Researcher: The target is an SMI1/KNR4 family protein from Paenibacillus. Its site is a patch of aromatic and aliphatic side chains bordered by acidic ones.

Target sequence: MNESLKRNINKLKTQLASNPDSILIGQIHDGNPQPEMEDKNGALAEYTQFLQECDGASFGEIILFPVRELSRNQFYVETLAGGTETWLFIGHILYEPLVINKTDGKVYMFYGDEPVDWPEECFGSFDHFLMDYAFGKKYLDLVPVDLEDGWVRLIRELDGWTTRLPY

Starting minibinder: MEEELRALQARFGSAFEYEQFFRREHMDLLRQVVHATDPEEKARLKEQKAAVRAVGIEASRER

Co-folded model of the target and the binder:
């Protein structure tokens, strides 16, 4: 995991822990030192390293499942082309499924009620998704809130809000 | 369906509990949609899911 991301996650953990009303804004759970993850190609390396820092989270309206809940949640991807060999259902943005492609390691989102052949949006690598979307300005592209939103207020104080990773 | 969901909203003591209720309800409906084989039942479940989503998004805006 990117060291800037580790610092930002730890800063957010401290900020959320200091405020009892923060549960309405976000939750960041303790890391899992040995997340159980089948990863034949290394495509899940960034996601697995993230779980070591944070095993389950609510980043505002971006919800990431803890490892222990992954298996029971794979019902959605079982019906997609490629099934669980291709896709891992890892959470949701508002109410829309968020997945990783096990072949390329990239984060995707599906829209709508029915599985399709290919997801409608790609957010790049897992670390890029965290930097630009969960902790960055592109959060506002996904979640229809303004600058007064509690999560937005927190992430505006992070380096990732004003910084984009070069591709 | 939205009127029934708003009546449920009035029964919750906090915004957090209300939002968690709708997130769980939406996930349960999504599970039912992907497993439904009868087209009319599937369409009804999709309508219910959309209504839950609409109310849940509105609840998030109110905080």
């Amino acid at each position: 995991m990117n060291e800037s991301l580790k610092r930002n996650i730890n800063k957010l953990k401290t900020q959320l822990a200091s405020n009892p009303d923060s549960i309405l804004i976000g939750q960041i759970h303790d890391g899992n030192p040995q997340p159980e993850m089948e990863d034949k190609n290394g495509a899940l390396a960034e996601y697995t390293q993230f779980l070591q820092e944070c095993d389950g989270a609510s980043f505002g309206e971006i919800i990431l499942f803890p490892v222990r809940e992954l298996s029971r949640n794979q019902f959605y991807v079982e019906t997609l082309a490629g099934g669980t060999e291709t896709w891992l259902f890892i959470g949701h943005i508002l109410y829309e499924p968020l997945v990783i492609n096990k072949t390329d390691g990239k984060v995707y989102m599906f829209y709508g009620d029915e599985p399709v052949d290919w997801p409608e949006e790609c957010f790049g690598s897992f670390d890029h998704f965290l930097m630009d979307y969960a902790f960055g300005k592109k959060y506002l592209d996904l979640v229809p809130v303004d600058l007064e939103d509690g999560w937005v207020r927190l992430i505006r104080e992070l380096d990732g809000w004003t910084t984009r990773l070069p591709y | 369906m939205e009127e029934e969901l708003r009546a449920l909203q009035a029964r919750f003591g906090s915004a957090f509990e209300y939002e968690q209720f709708f997130r769980r309800e939406h996930m349960d409906l999504l599970r039912q949609v992907v497993h439904a084989t009868d087209p009319e039942e599937k369409a009804r479940l999709k309508e219910q899911k959309a209504a839950v989503r609409a109310v849940g998004i509105e609840a998030s805006r109110e905080r």

Modeller: All structures and effects on binding here are a model's predictions, with no assay behind them.

Researcher: What does F22Y+K46R do to the binder?

Modeller: Phe22, in binder helix 2, grazes target Tyr95; Lys46, in helix 3, lies against target Asp113 and forms a salt bridge with Glu114. Predicted binding is weaker. Tyr22 sits closer against Tyr95, but Arg46 loses the bridge, which may outweigh that.

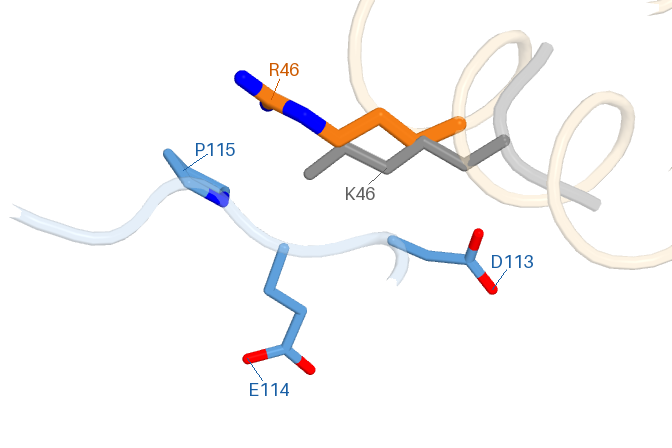
K46R near target Asp113, Glu114 and Pro115, with the old side chain gray, the new orange and the target's residues blue. Throughout, dashed lines are the polar contacts of just the one model drawn; a bond that most other predictions lack is treated as absent in the text.

Researcher: And F16E+R23H, both in helix 2?

Modeller: Phe16 rests on target Ile23 and Leu24; Arg23 meets target Tyr95 and pairs with Glu61. The step is predicted to improve binding and becomes the current lead, the base for further changes. Glu16 keeps Ile23 and hydrogen-bonds to target Gln27, His23 nestles against target His92 and Tyr95, and binder Arg53 gains a hydrogen bond to the target's Leu94 backbone. Ring packing and the new bonds may both contribute.

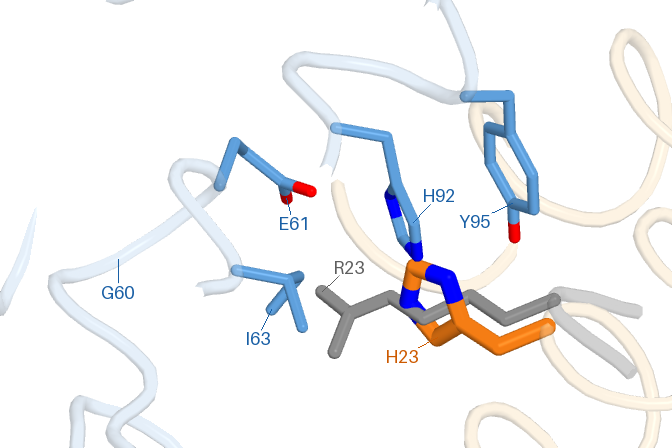
R23H beside target Glu61, His92 and Tyr95.

Researcher: What about K42L+R53K?

Modeller: In helix 3, Lys42 skims target Glu114, while Arg53 bonds to Leu94, lies on Tyr95 and pairs with target Glu96. Predicted affinity is about the same, so the lead stays. Leu42 has no steady partner; Lys53 keeps Tyr95 and Glu96 without the backbone bond. Retaining the charge may be enough.

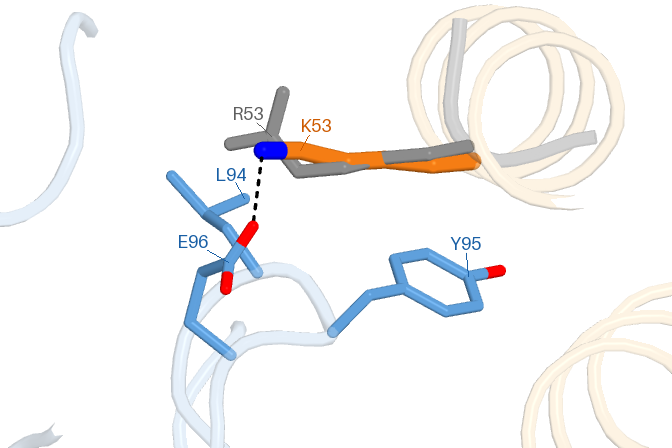
R53K beside target Leu94, Tyr95 and Glu96.

Researcher: And H23V+R31L+R53Y?

Modeller: His23 touches target His92 and Tyr95, Arg31 touches target Phe75, and Arg53 spans Leu94 to Glu96. Predicted binding is much weaker. No reliable bound arrangement emerges, so losing the histidine ring or the salt bridge is only a possible cause.

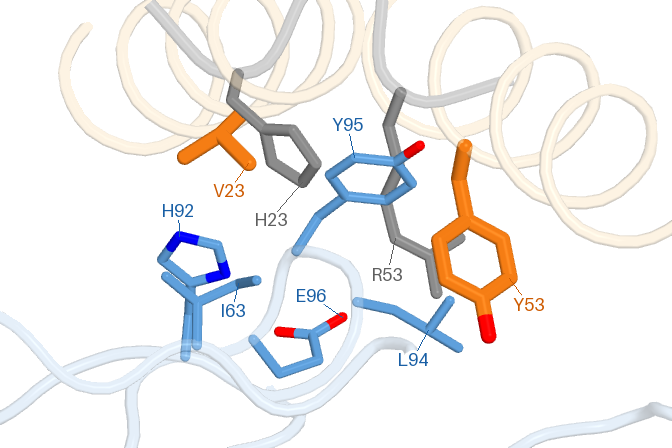
R53Y+H23V near target His92, Tyr95 and Glu96.

Researcher: How does E16K+K49E fare?

Modeller: Glu16 bonds to target Gln27, and Lys49 pairs with target Asp113. These charge reversals are computed to be highly unfavorable. Lys16 keeps only Ile23, Glu49 probably repels Asp113, and binder Arg53 loses its Leu94 bond and Glu96 bridge.

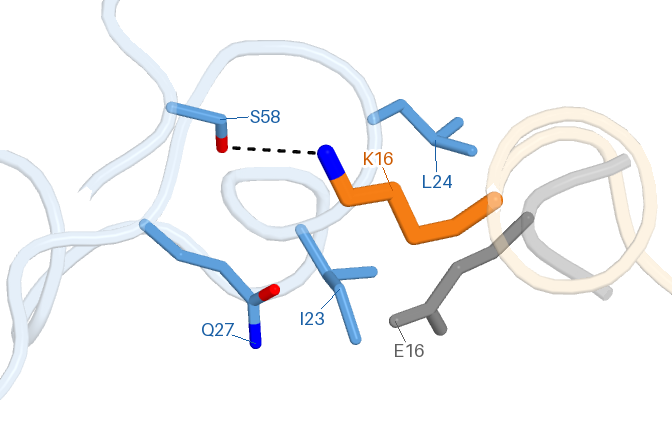
E16K beside target Ile23, Leu24 and Gln27.

Researcher: What of F22E+L30M?

Modeller: Phe22 brushes target Tyr95; Leu30 sits on target Phe75 and Tyr76. Predicted affinity is far lower, and the binder cannot be placed with confidence. An added acid may suit this acidic site poorly, or methionine may fit the rings less well.

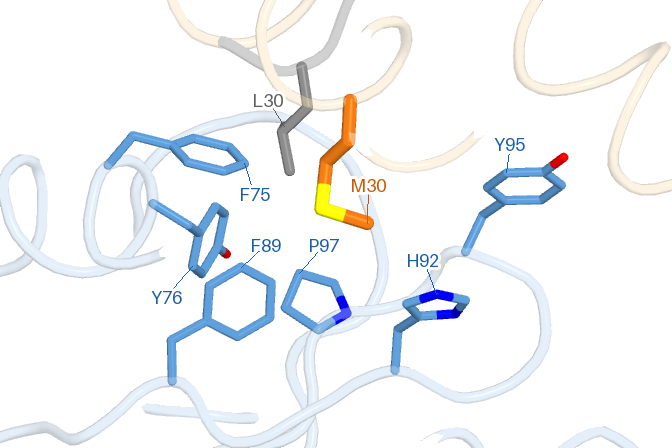
L30M near target Phe75, Tyr76 and Phe89.

Researcher: And F22Q+H35I?

Modeller: Phe22 and His35 only graze target Tyr95 and Phe75, respectively. The step is predicted to impair binding greatly. Gln22 still grazes Tyr95 and Ile35 has no lasting contact, which does not explain so large a loss.

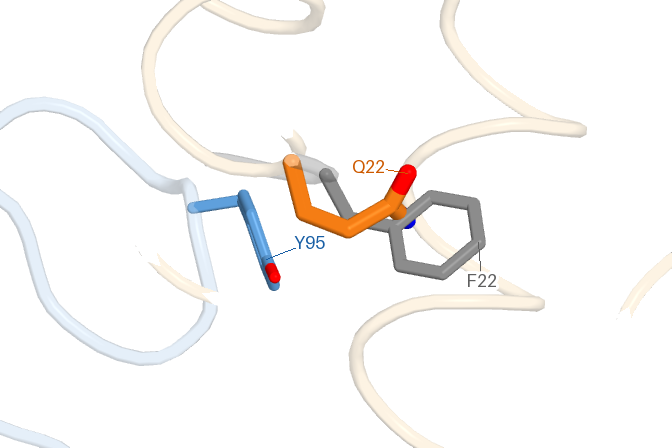
F22Q beside target Tyr95.

Researcher: What happens with H23F+I57M?

Modeller: His23 meets target His92 and Tyr95, and Ile57 meets Tyr95 from helix 3. Predicted binding is far weaker, with no dependable placement. Phenylalanine is bulkier than histidine and lacks its polar nitrogens, but either change could be responsible.

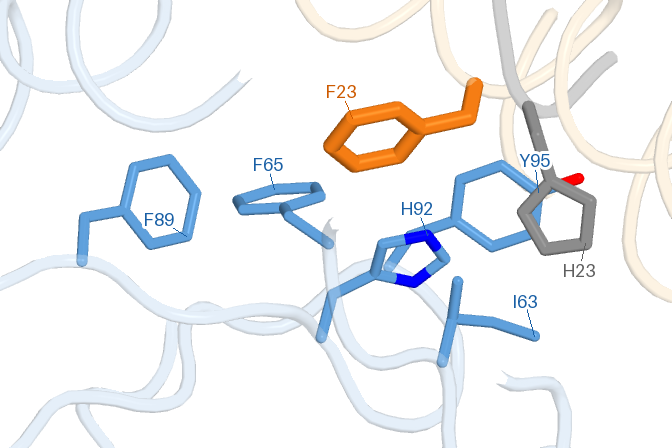
H23F among target Ile63, Phe65, His92 and Tyr95.

Researcher: And E16L+V34A+K49Q?

Modeller: Their target partners are Ile23 and Gln27 for Glu16, Phe75 for Val34, and Asp113 for Lys49. The step is predicted to diminish binding. Leu16 keeps only Ile23, Ala34 hardly reaches Phe75, and Gln49 forms no salt bridge. Extra packing elsewhere apparently cannot compensate.

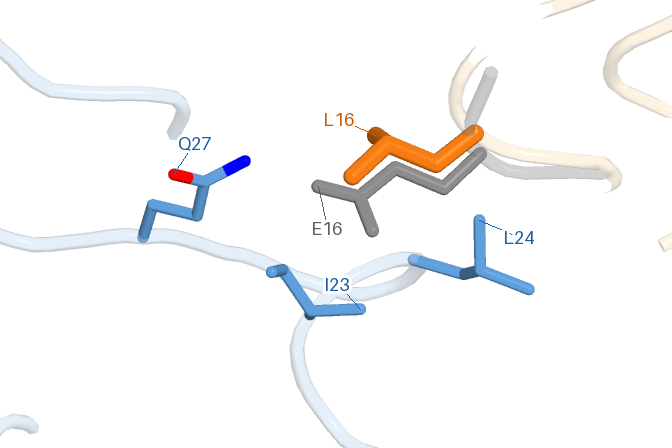
E16L beside target Ile23, Leu24 and Gln27.

Researcher: How about H23N+V34I+K49E?

Modeller: His23 lies against target His92 and Tyr95, Val34 against Phe75, and Lys49 pairs with Asp113. Predicted affinity is much lower, and the bound geometry is uncertain. Repulsion between Glu49 and Asp113 is again plausible, though not isolated.

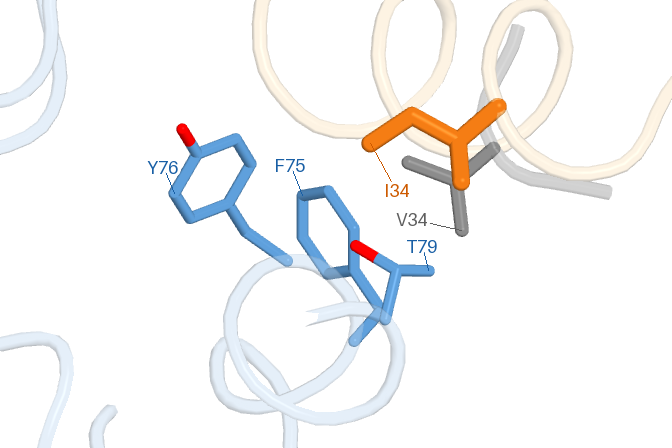
V34I near target Phe75, Tyr76 and Thr79.

Researcher: And L30V+K49I+R53E?

Modeller: Leu30 covers target Phe75 and Tyr76; Lys49 and Arg53 pair with target Asp113 and Glu96. This is computed to be very unfavorable, yielding no trustworthy complex. Removing both positive charges while shortening a hydrophobic side chain probably costs both attraction and packing.

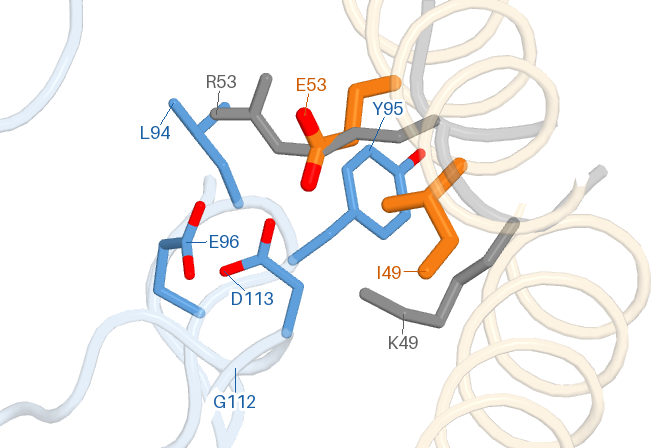
R53E+K49I near target Tyr95, Glu96 and Asp113.

Researcher: What does H23F+S60E do?

Modeller: His23 contacts target His92 and Tyr95, and Ser60 hydrogen-bonds to target Glu61. Predicted binding is much weaker, without a reliable placement. Phe23 may fit badly, and Glu60 could repel Glu61.

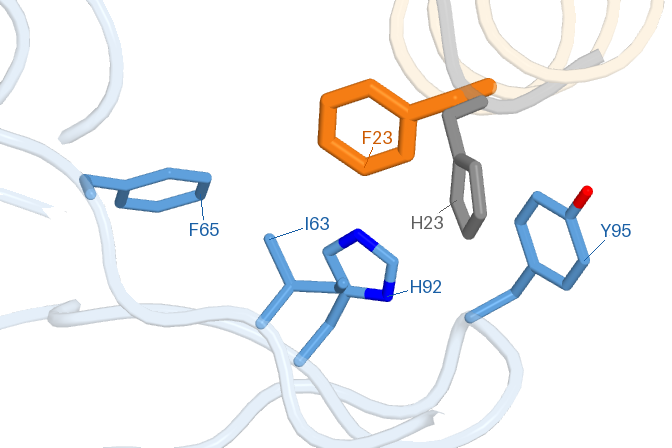
H23F near target Ile63, Phe65, His92 and Tyr95.

Researcher: And H23L+R31E?

Modeller: His23 rests on target His92 and Tyr95, Arg31 on target Phe75. Predicted affinity is lower. Leu23 and Glu31 keep those partners, so the contacts offer no clear reason; added negative charge may matter.

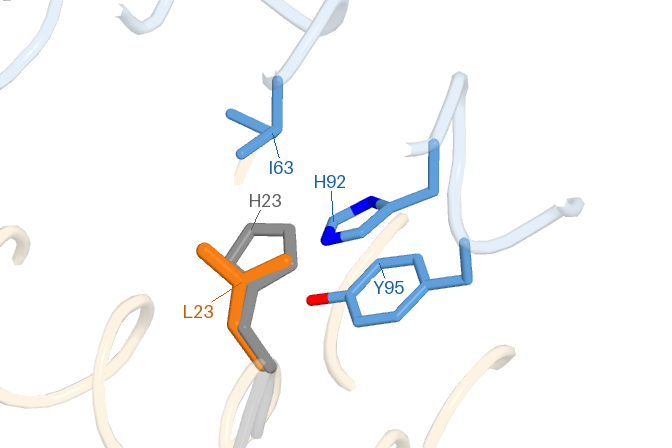
H23L beside target Ile63, His92 and Tyr95.

Researcher: What about E19R+M27L+Q48R?

Modeller: In helix 2, Glu19 skims target Tyr95 and Met27 lies among target Phe65, Phe75 and Phe89. Gln48, in helix 3, has no steady partner. The step is predicted to boost binding, and all three changes join the current lead. Arg19 rests on target Leu24 and hydrogen-bonds to its backbone, Leu27 keeps Phe65 and Phe89, and Arg48 remains unengaged. Binder His23 also reaches target Ile63. The new bond, leucine's fit and a more positive binder could each help.

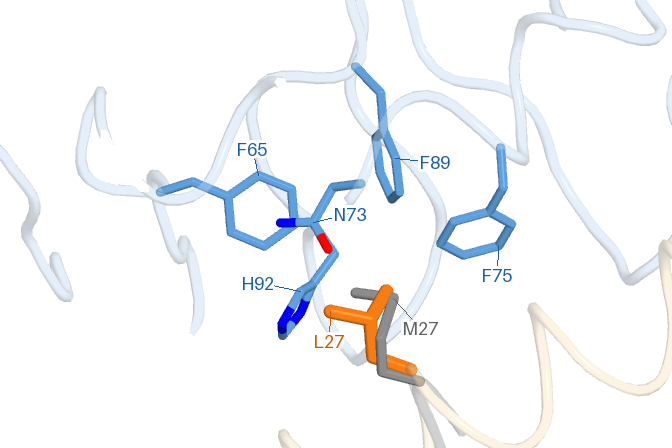
M27L among target Phe65, Phe75 and Phe89.

Researcher: And F22L+R31V+V34W?

Modeller: In this lead, Phe22 lies on target Tyr95, Arg31 touches Phe75 and bonds to the target's Arg72 backbone, and Val34 grazes target Phe75, Tyr76 and Thr79. Predicted binding is far weaker. Leu22 keeps Tyr95, Val31 and Trp34 meet Tyr76 and Thr79, and Trp34 extends to target Leu80, Glu114 and Pro115. However, the Arg72 bond disappears, and binder Ala15 and Glu16 lose their contacts. The helix seems to shift, perhaps to accommodate tryptophan.

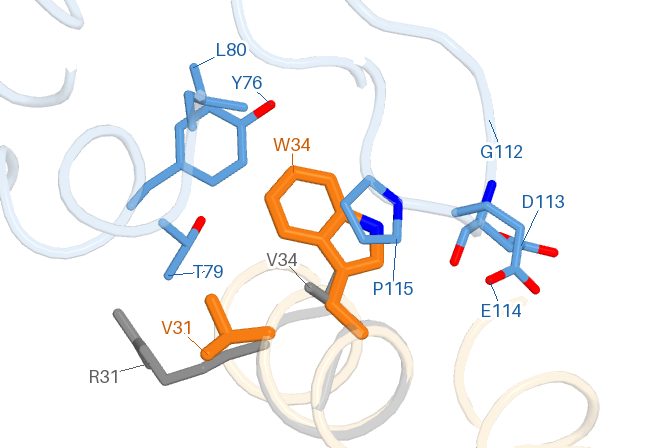
V34W+R31V near target Tyr76, Thr79 and Glu114, with the old binder laid onto the new pose.

Researcher: How does A15F+R19H+F22R fare?

Modeller: Ala15 and Arg19 touch target Leu24, and Phe22 touches Tyr95. The step is predicted to impair binding severely. Phe15 keeps Leu24, but His19 loses contact and Arg22 scarcely reaches Tyr95. Losing the backbone bond and ring packing is a likely cause.

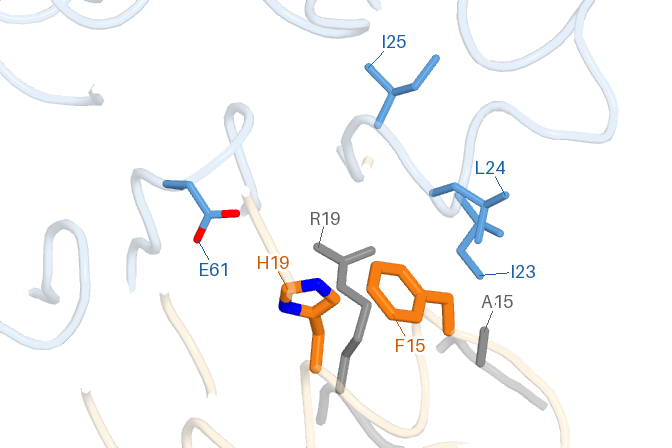
R19H+A15F near target Ile23, Leu24 and Glu61.

Researcher: And A15P+D28S?

Modeller: Ala15 sits against target Leu24, while Asp28 has no regular contact. Predicted affinity is essentially unchanged, so neither is kept. Pro15 still meets Leu24 and Ser28 stays free, which may explain the tolerance.

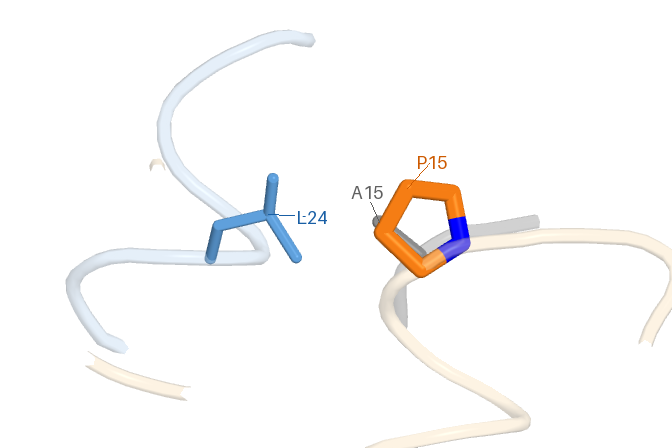
A15P beside target Leu24.

Researcher: What of R31M+R53L?

Modeller: Arg31 engages target Arg72 and Phe75; Arg53 engages target Leu94, Tyr95 and Glu96. The pair is computed to be strongly unfavorable, with no convincing bound structure. These nonpolar side chains cannot supply arginine's hydrogen bonds or charge, which probably matters.

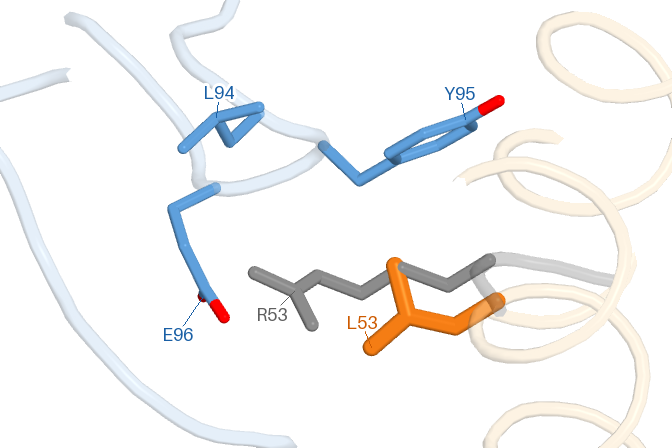
R53L beside target Leu94, Tyr95 and Glu96.

Researcher: Which design comes out best?

Modeller: The one carrying F16E+E19R+R23H+M27L+Q48R. Its predicted binding is much stronger than the starting design's, and its interface is modelled with confidence.

Final sequence: MEEELRALQARFGSAEEYRQFFHREHLDLLRQVVHATDPEEKARLKERKAAVRAVGIEASRER

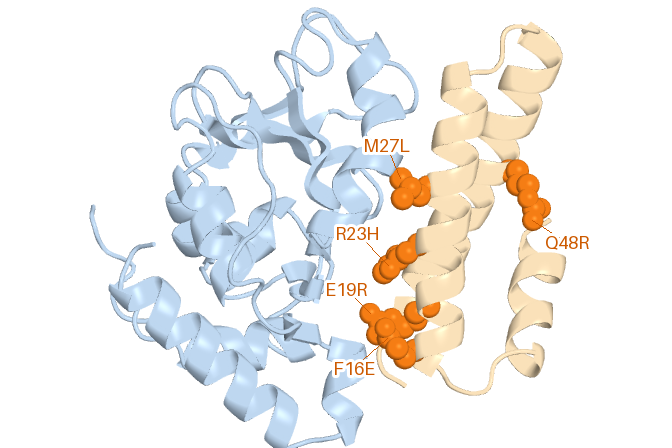
The whole final complex, target pale blue and binder pale orange, with side chains that differ from the start as orange spheres.

Researcher: What does this target want from a binder?

Modeller: The changes come in groups, so individual preferences are inferences. At the center, the predictions favor aliphatic side chains on aromatic ones: Leu27 on target Phe65 and Phe89, and Leu30 on target Phe75 and Tyr76. The binder's Phe22, His23 and His26 rings, with Ile57, gather around target Tyr95.

Around that core, they favor hydrogen bonds from binder Glu16 to Gln27 and binder Ser60 to Glu61, with Arg19, Arg31 and Arg53 reaching the target's backbone. Positive Lys46, Lys49 and Arg53 complement target Glu114, Asp113 and Glu96, and lysine appears tolerable at 53.

They disfavor combinations that put acids at binder positions 49, 53 or 60, remove the charge at 53, replace Phe22 or His23, or bring tryptophan to 34.